Researcher: The target is Prochlorococcus marinus phycocyanobilin:ferredoxin oxidoreductase (PcyA): MLSESLTKTKLTDPLILDLLQNIRKHRSMLEDLKSIKIDPNLTNIISNEIGRELYIENEFHKAKGFRKLHIEVAEFSKNLRILHCVFFPDPKFDIPIFGMDLVKINDIVSAAIVDLSPASQNQALKYEKLLSGVDKSSFTSLREIPKWGRIFSNNVFFASLRNKSEKNDFCSVVDQYLSILIKLSKKAKPEFNEEIIQERIDFQKNYCAQQMKNEKTSMVLLKYFDEKWVNNYIKTVLFDF

The starting binder is a nanobody, numbered sequentially rather than by an antibody scheme: EVQLVESGGGLVQPGGSLRLSCAASGFTFENYYMGWFRQAPGQEREFVAHISSSGSWTFYSDSAKGRFTISRDNAKNTVYLQMNSLKPEDTGVYFCARDFMWQQGRFDYWGQGTQVTVSS

This is the structural model for those sequences.
């Protein structure tokens, strides 16, 4: 399912390519991995209009413990590059939400964020020490979490990246967060109590609802698409549940 | 239309065995996890067994573990529950269910059930 168009049309950026390869490596470790069919008009969006070049490519998978493994790679007018990744757990498994976003404007990473966000009551207690043990001391441009970001763990990482050393270190942080996710997913046992499942569904619905308050995503897309299309894309591709 | 039809229930003595079948139609069976549940009269439906889409991963309730085996044949669109060393407390209606985890995170379709009675 990973299309050659993701590898052929946009992955000249070494940082995005390294992160993408790392995410796909961890994804391949998941049991019972299968691609999910989505509308081709939403999986691969390309415009070659000069001055308004646009590439958006999406991958969707499911696996044991994960209802939706989403990767989005996008490039807007050759100067704005985005890698977005969210792995949503199957609420029958007590696994956190993995979220990672990289926003690169020209050669500068303006936003790099990664987290294992809680998807159930008291879940963060299971991995708090693992995340706090990840060395983040080399980063110099930490950013404040937005108000809608109360969905994140106490160990959410959010920074601008100023140089090649910080870019490499961010790749290491992402790798370690993914390794923790894989470890948690292998230990998790399914739950079939309807009230507990509903609680976890509500956590994921809240995560999606709060993420949709991120106005910067809609602002970028509105430069290329009408409001109806943008709302549909955000609700059905990025943050559906 | 999605259909799940259980069969293979019946009356059996304690210590005996039964094999339940669930024939599925109306959806791409090989893409879905499946489960077995049971319900005794006056009781809530309880989990018995769960199987991944390929069959590579299974999980059992404590009461089923070691005695029951869930399996599937994707070529025949069928999920099975082999029940051995049956006990009177296994008596109930057994339901096959489809797990629609990527959209709803829960089981969304249920069969009509097949009666299993364990009695001397």
């Amino acid at each position: 399912m990973l299309s050659e168009s993701l590898t052929k049309t946009k992955l000249t950026d070494p940082l995005i390519l390294d992160l993408l390869q790392n995410i796909r490596k961890h994804r391949s470790m998941l049991e019972d991995l299968k691609s999910i069919k989505i509308d081709p008009n939403l999986t691969n969006i390309i415009s070659n209009e000069i001055g308004r070049e646009l590439y958006i490519e999406n991958e969707f998978h499911k696996a044991k413990g994960f209802r939706k493994l989403h990767i989005e790679v996008a490039e807007f007018s050759k100067n704005l590059r985005i890698l977005h990744c969210v792995f949503f757990p199957d609420p029958k498994f007590d696994i956190p939400i993995f979220g990672m976003d990289l926003v690169k404007i020209n050669d500068i990473v303006s936003a790099a964020i990664v987290d294992l966000s809680p998807a159930s009551q008291n879940q963060a207690l299971k991995y708090e020490k693992l995340l706090s043990g990840v060395d983040k001391s080399s980063f110099t441009s930490l950013r404040e979490i937005p108000k809608w970001g109360r969905i994140f763990s106490n160990n959410v990482f959010f920074a601008s990246l100023r140089n090649k050393s910080e870019k490499n270190d961010f790749c290491s942080v992402v790798d370690q967060y993914l390794s923790i996710l894989i470890k948690l997913s292998k230990k998790a046992k399914p739950e079939f109590n309807e009230e507990i499942i509903q609680e976890r569904i509500d956590f994921q619905k809240n995560y999606c609802a709060q993420q949709m308050k991120n106005e910067k995503t809609s602002m970028v897309l509105l430069k290329y698409f009408d409001e109806k299309w943008v709302n549909n894309y955000i609700k059905t591709v990025l943050f559906d549940f | 239309e999605v259909q799940l039809v259980e069969s293979g229930g019946g009356l059996v003595q304690p210590g005996g065995s039964l094999r339940l079948s669930c024939a599925a139609s109306g959806f791409t069976f090989e893409n879905y996890y499946m489960g077995w549940f049971r319900q005794a009269p006056g009781q809530e439906r309880e989990f018995v067994a769960h199987i991944s889409s390929s069959g590579s991963w299974t999980f059992y309730s404590d009461s089923a573990k070691g005695r029951f085996t869930i399996s599937r044949d994707n070529a025949k669109n069928t999920v099975y529950l082999q029940m051995n060393s049956l006990k009177p407390e296994d008596t109930g209606v057994y339901f096959c269910a489809r797990d629609f985890m990527w959209q709803q995170g829960r089981f969304d379709y249920w069969g009509q059930g097949t009666q299993v009675t364990v009695s001397s």

Where does it sit?

Modeller: Mostly on target loops, around Asp32, Lys64, Lys92 and Phe192, with adjoining strands and a helix bearing Glu194 and Gln198. The structures and binding outcomes are all predictions, with no affinity measurements behind them.

Researcher: Is Q103R, in CDR3, favourable or unfavourable for binding?

Modeller: Unfavourable, by prediction. The binder's Gln103 only grazes target Phe241, yet with arginine the candidate cannot be placed reliably. So faint a contact does not explain the loss.

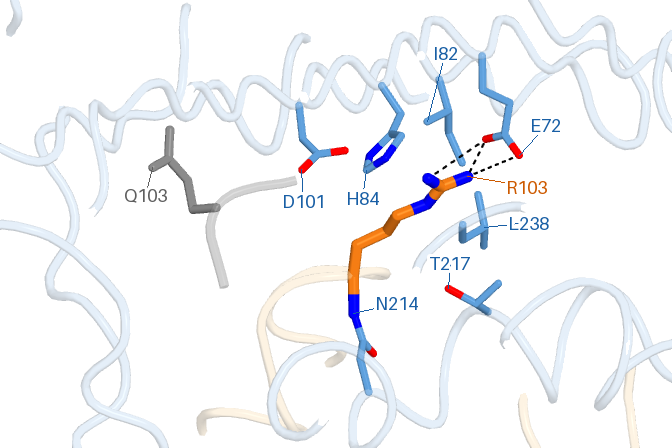
Q103R, with the old binder overlaid on the new pose: old side chain gray, new one orange, and target residues, including Glu72, His84 and Asp101, blue. These views use one predicted model apiece and draw its polar contacts as dashes; only those that persist from model to model count as bonds in the text.

Researcher: Suppose Y33H were introduced into CDR1. What would happen to binding?

Modeller: It would probably weaken. The binder's Tyr33 hydrogen-bonds to target Asp32 and the Lys64 backbone, while histidine leaves the pose uncertain. The shorter side chain may be unable to reach both partners.

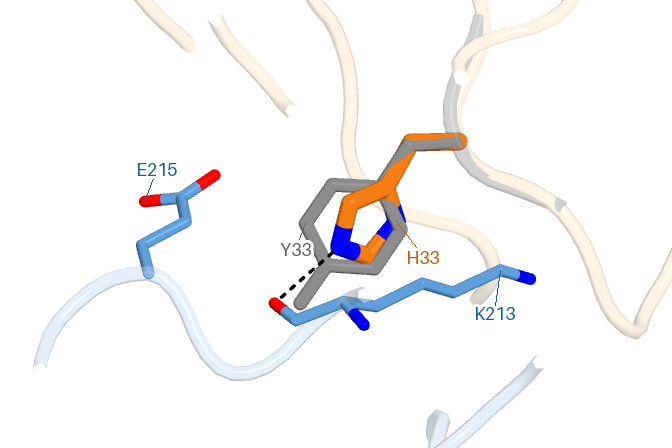
Y33H, with the old binder overlaid on the new pose, beside target Lys213 and Glu215.

Researcher: Does Q103M make this a better binder?

Modeller: No, it is predicted to be worse. A hydrophobic side chain replaces the amide near target Phe241, and no dependable pose emerges to show why that hurts.

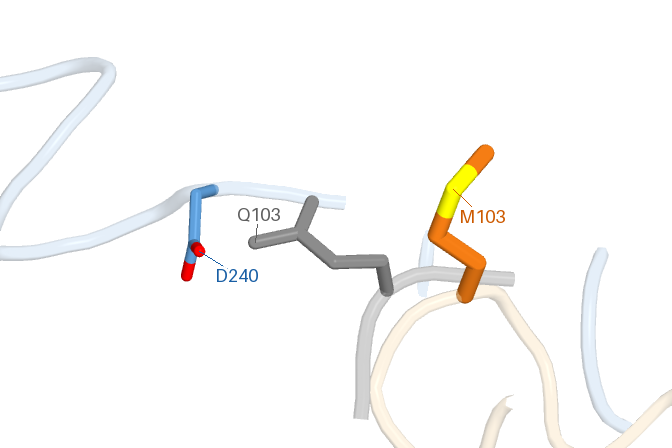
Q103M beside target Asp240.

Researcher: And is Q103K favourable or unfavourable?

Modeller: It is predicted to be favourable, and becomes the running best. Lysine keeps the light touch on target Phe241 and adds one on Asp240. Charge attraction may contribute, but arginine is also positive and fares worse, so charge alone cannot explain it.

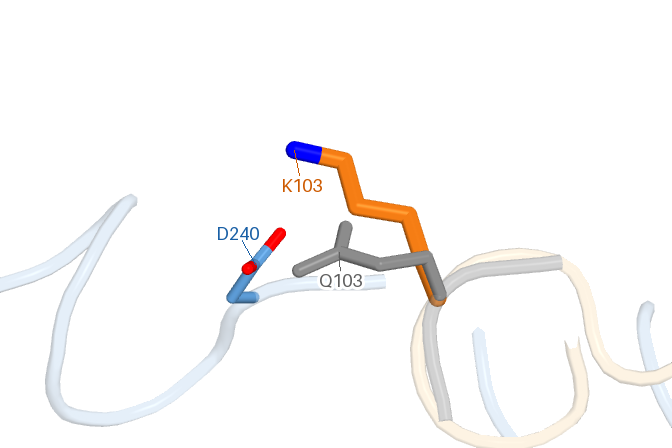
Q103K beside target Asp240.

Researcher: Suppose S53Q in CDR2 and Q104Y in CDR3 were added together.

Modeller: Binding would probably weaken greatly. The binder's Ser53 hydrogen-bonds to target Asp32 through both backbone and side chain and rests against Lys34, while binder Gln104 skims target Ile201 and Phe241. This candidate has no trustworthy pose. Either larger side chain might crowd the interface, but their effects cannot be separated.

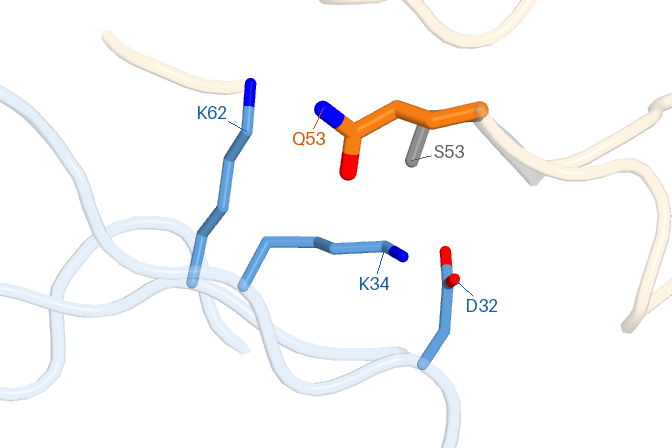
S53Q with target Asp32, Lys34 and Lys62.

Researcher: Does W102Y, in CDR3, improve the binder?

Modeller: No, predicted binding is about the same, so tryptophan stays. It lies against target Ile36 and Arg67. Tyrosine keeps Ile36, meets target Lys68, and hydrogen-bonds to Asp240 and the Arg67 backbone, while CDR2's hydrogen bonds rearrange. The new polar contacts may offset the smaller ring.

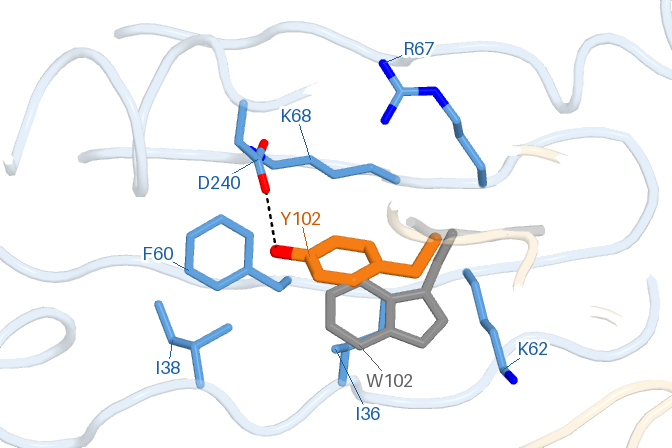
W102Y with target residues including Ile36, Arg67, Lys68 and Asp240.

Researcher: Is R106G, also in CDR3, favourable or unfavourable?

Modeller: Strongly unfavourable in the prediction. The binder's Arg106 grips the target helix through a salt bridge with Glu194 and a hydrogen bond to Gln198. Glycine has no side chain to do either and may loosen the loop, which could explain why the pose becomes unreliable.

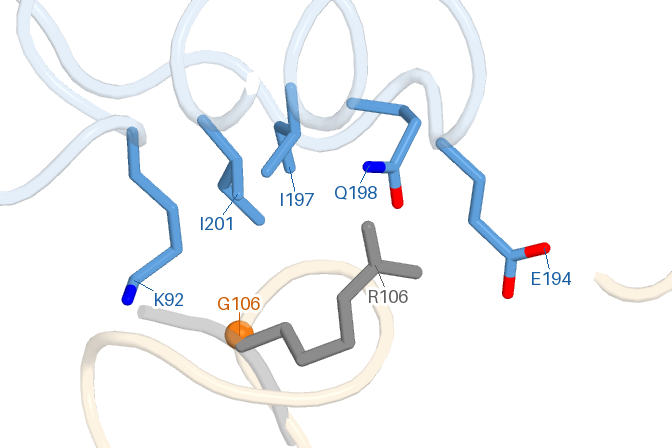
R106G with target residues including Glu194, Gln198 and Ile201.

Researcher: What would happen with H50Y in CDR2 plus Q104S in CDR3?

Modeller: Binding would likely improve greatly, and this candidate becomes the running best. The binder's His50 contacts only target Phe192, whereas tyrosine also reaches Lys92, Phe93 and Pro190. Serine, like the glutamine before it, just brushes target Ile201 and Phe241. Binder Tyr33 and Arg106 also gain packing, against target Asp32 and Ile201 respectively. The larger ring plausibly fills a mostly hydrophobic patch, though neither mutation can be credited alone.

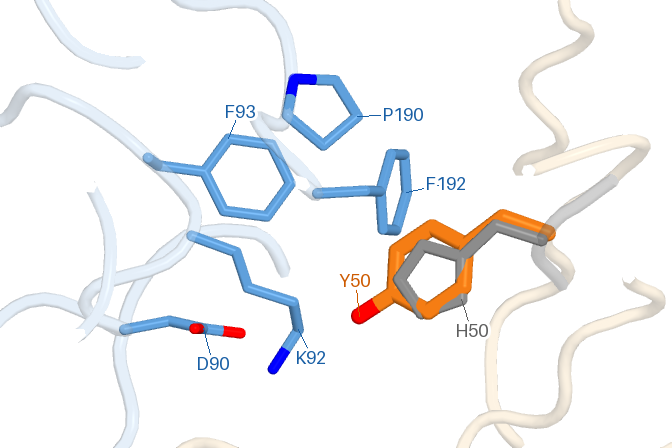
H50Y with target Asp90, Lys92, Phe93, Pro190 and Phe192.

Researcher: Does S104Y make that binder better?

Modeller: No, it is expected to be worse. Tyrosine presses against target Ile201 and Lys205, where serine makes little contact. However, binder Tyr33 loses its bond to the target's Lys64 backbone and its packing with Asp32, and binder Tyr50 loses target Phe93. Bulk here may shift the nanobody away from more useful contacts.

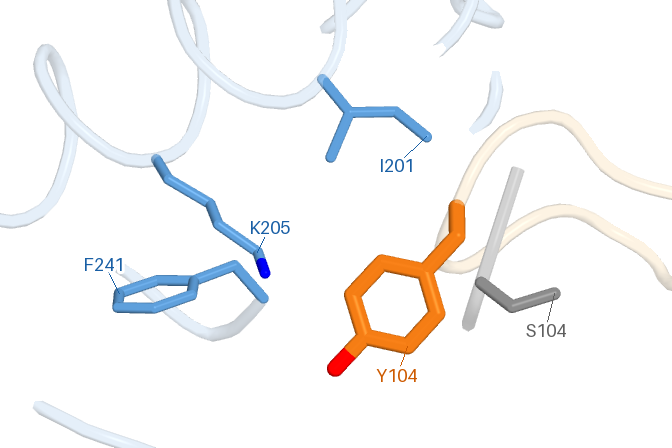
S104Y with target Ile201, Lys205 and Phe241.

Researcher: Is F59M, in CDR2, favourable or unfavourable?

Modeller: It is computed to be very unfavourable. The binder's Phe59 spans target Lys189, Pro190 and Phe192, but methionine retains only Pro190. A flat ring seems to cover this loop better than a flexible chain.

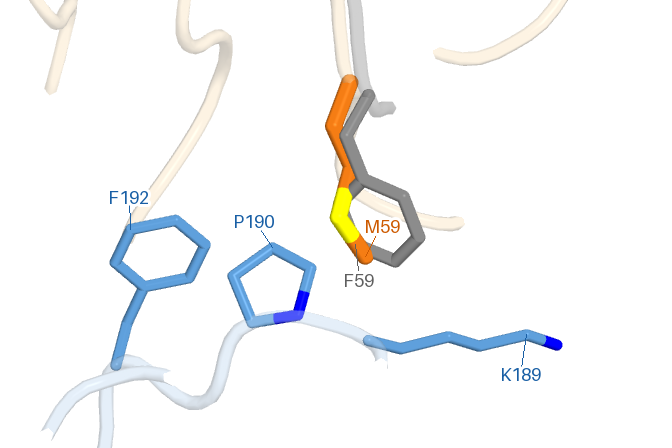
F59M with target Lys189, Pro190 and Phe192.

Researcher: Suppose M101W were introduced into CDR3.

Modeller: Binding would likely improve, making this the running best. The binder's Met101 sits against target Lys62 and Asp90. Tryptophan keeps Asp90, packs against target Ala63 and Arg67, and hydrogen-bonds to the backbone of Ala63 and Phe66. These gains apparently outweigh losses elsewhere, including two CDR1 hydrogen bonds.

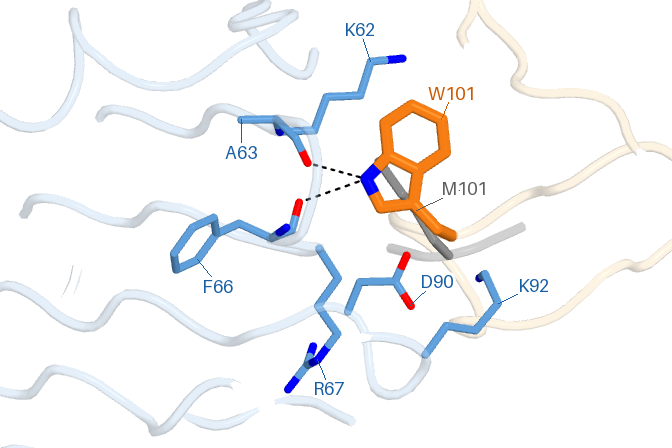
M101W with target residues including Ala63, Phe66, Arg67 and Asp90.

Researcher: With that neighbour changed, does W102Y make a better binder?

Modeller: No, it is now predicted to be far worse. Both rings contact target Ile36, Lys62 and Arg67, but with tyrosine, binder Trp101 loses its bond to target Ala63, and binder Tyr33 stops packing against target Asp32 and Lys64. The same mutation looks neutral in the earlier candidate, so its cost seems to depend on the surrounding residues.

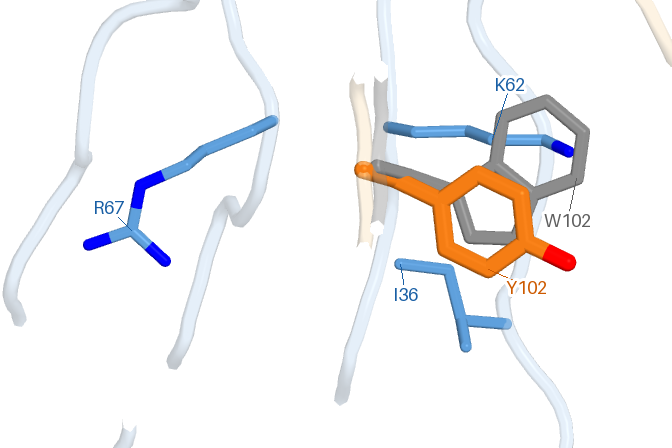
W102Y with target Ile36, Lys62 and Arg67.

Researcher: Is F59H favourable or unfavourable?

Modeller: Slightly unfavourable, as modelled. Like methionine, histidine keeps target Pro190 and loses Lys189 and Phe192. The milder penalty may reflect its flat ring, or new hydrogen bonds elsewhere, such as those from binder Ser52 and Ser56 to target Asp32.

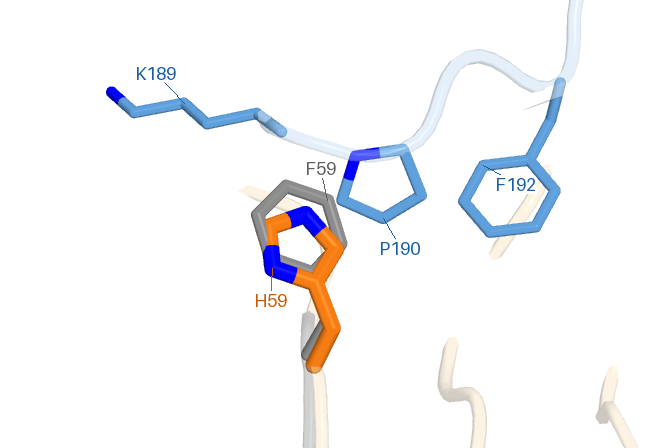
F59H with target Lys189, Pro190 and Phe192.

Researcher: What would Y50S do to binding?

Modeller: It would probably weaken it sharply. In the running best, Tyr50 covers target Pro190 and Phe192, and with serine the binder's placement is uncertain. Removing the ring presumably leaves that patch unfilled.

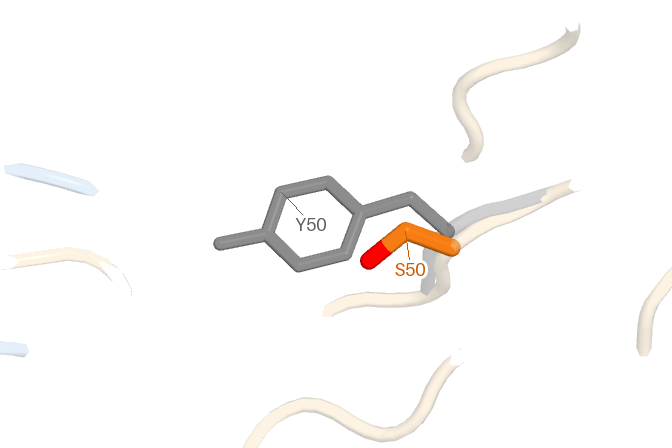
Y50S, with the old binder overlaid on the new pose and no target residue near enough to draw.

Researcher: Which candidate is best overall?

Modeller: The one carrying H50Y, M101W, Q103K and Q104S. It has a confidently modelled interface and is predicted to bind far better than the start: EVQLVESGGGLVQPGGSLRLSCAASGFTFENYYMGWFRQAPGQEREFVAYISSSGSWTFYSDSAKGRFTISRDNAKNTVYLQMNSLKPEDTGVYFCARDFWWKSGRFDYWGQGTQVTVSS

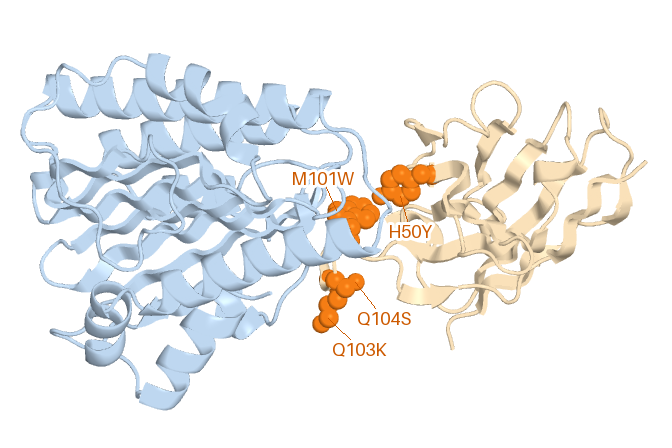
The whole final complex, target pale blue and binder pale orange, with the mutated side chains as orange spheres.

Researcher: So what does this target want from a binder?

Modeller: The predictions favour aromatic cover over the target's Pro190 and Phe192 loop, particularly from binder Tyr50 and Phe59. They favour tryptophans at binder positions 101 and 102 against the strands around target Ala63 and Arg67. The preferred polar anchors are binder Tyr33 for target Asp32, and binder Arg106 for target Glu194 and Gln198. At the binder's edge, lysine does best among the residues tried at 103, and serine beats tyrosine at 104. The predictions argue against shrinking the aromatic residues or anchors, and against adding bulk at the edge that costs central contacts.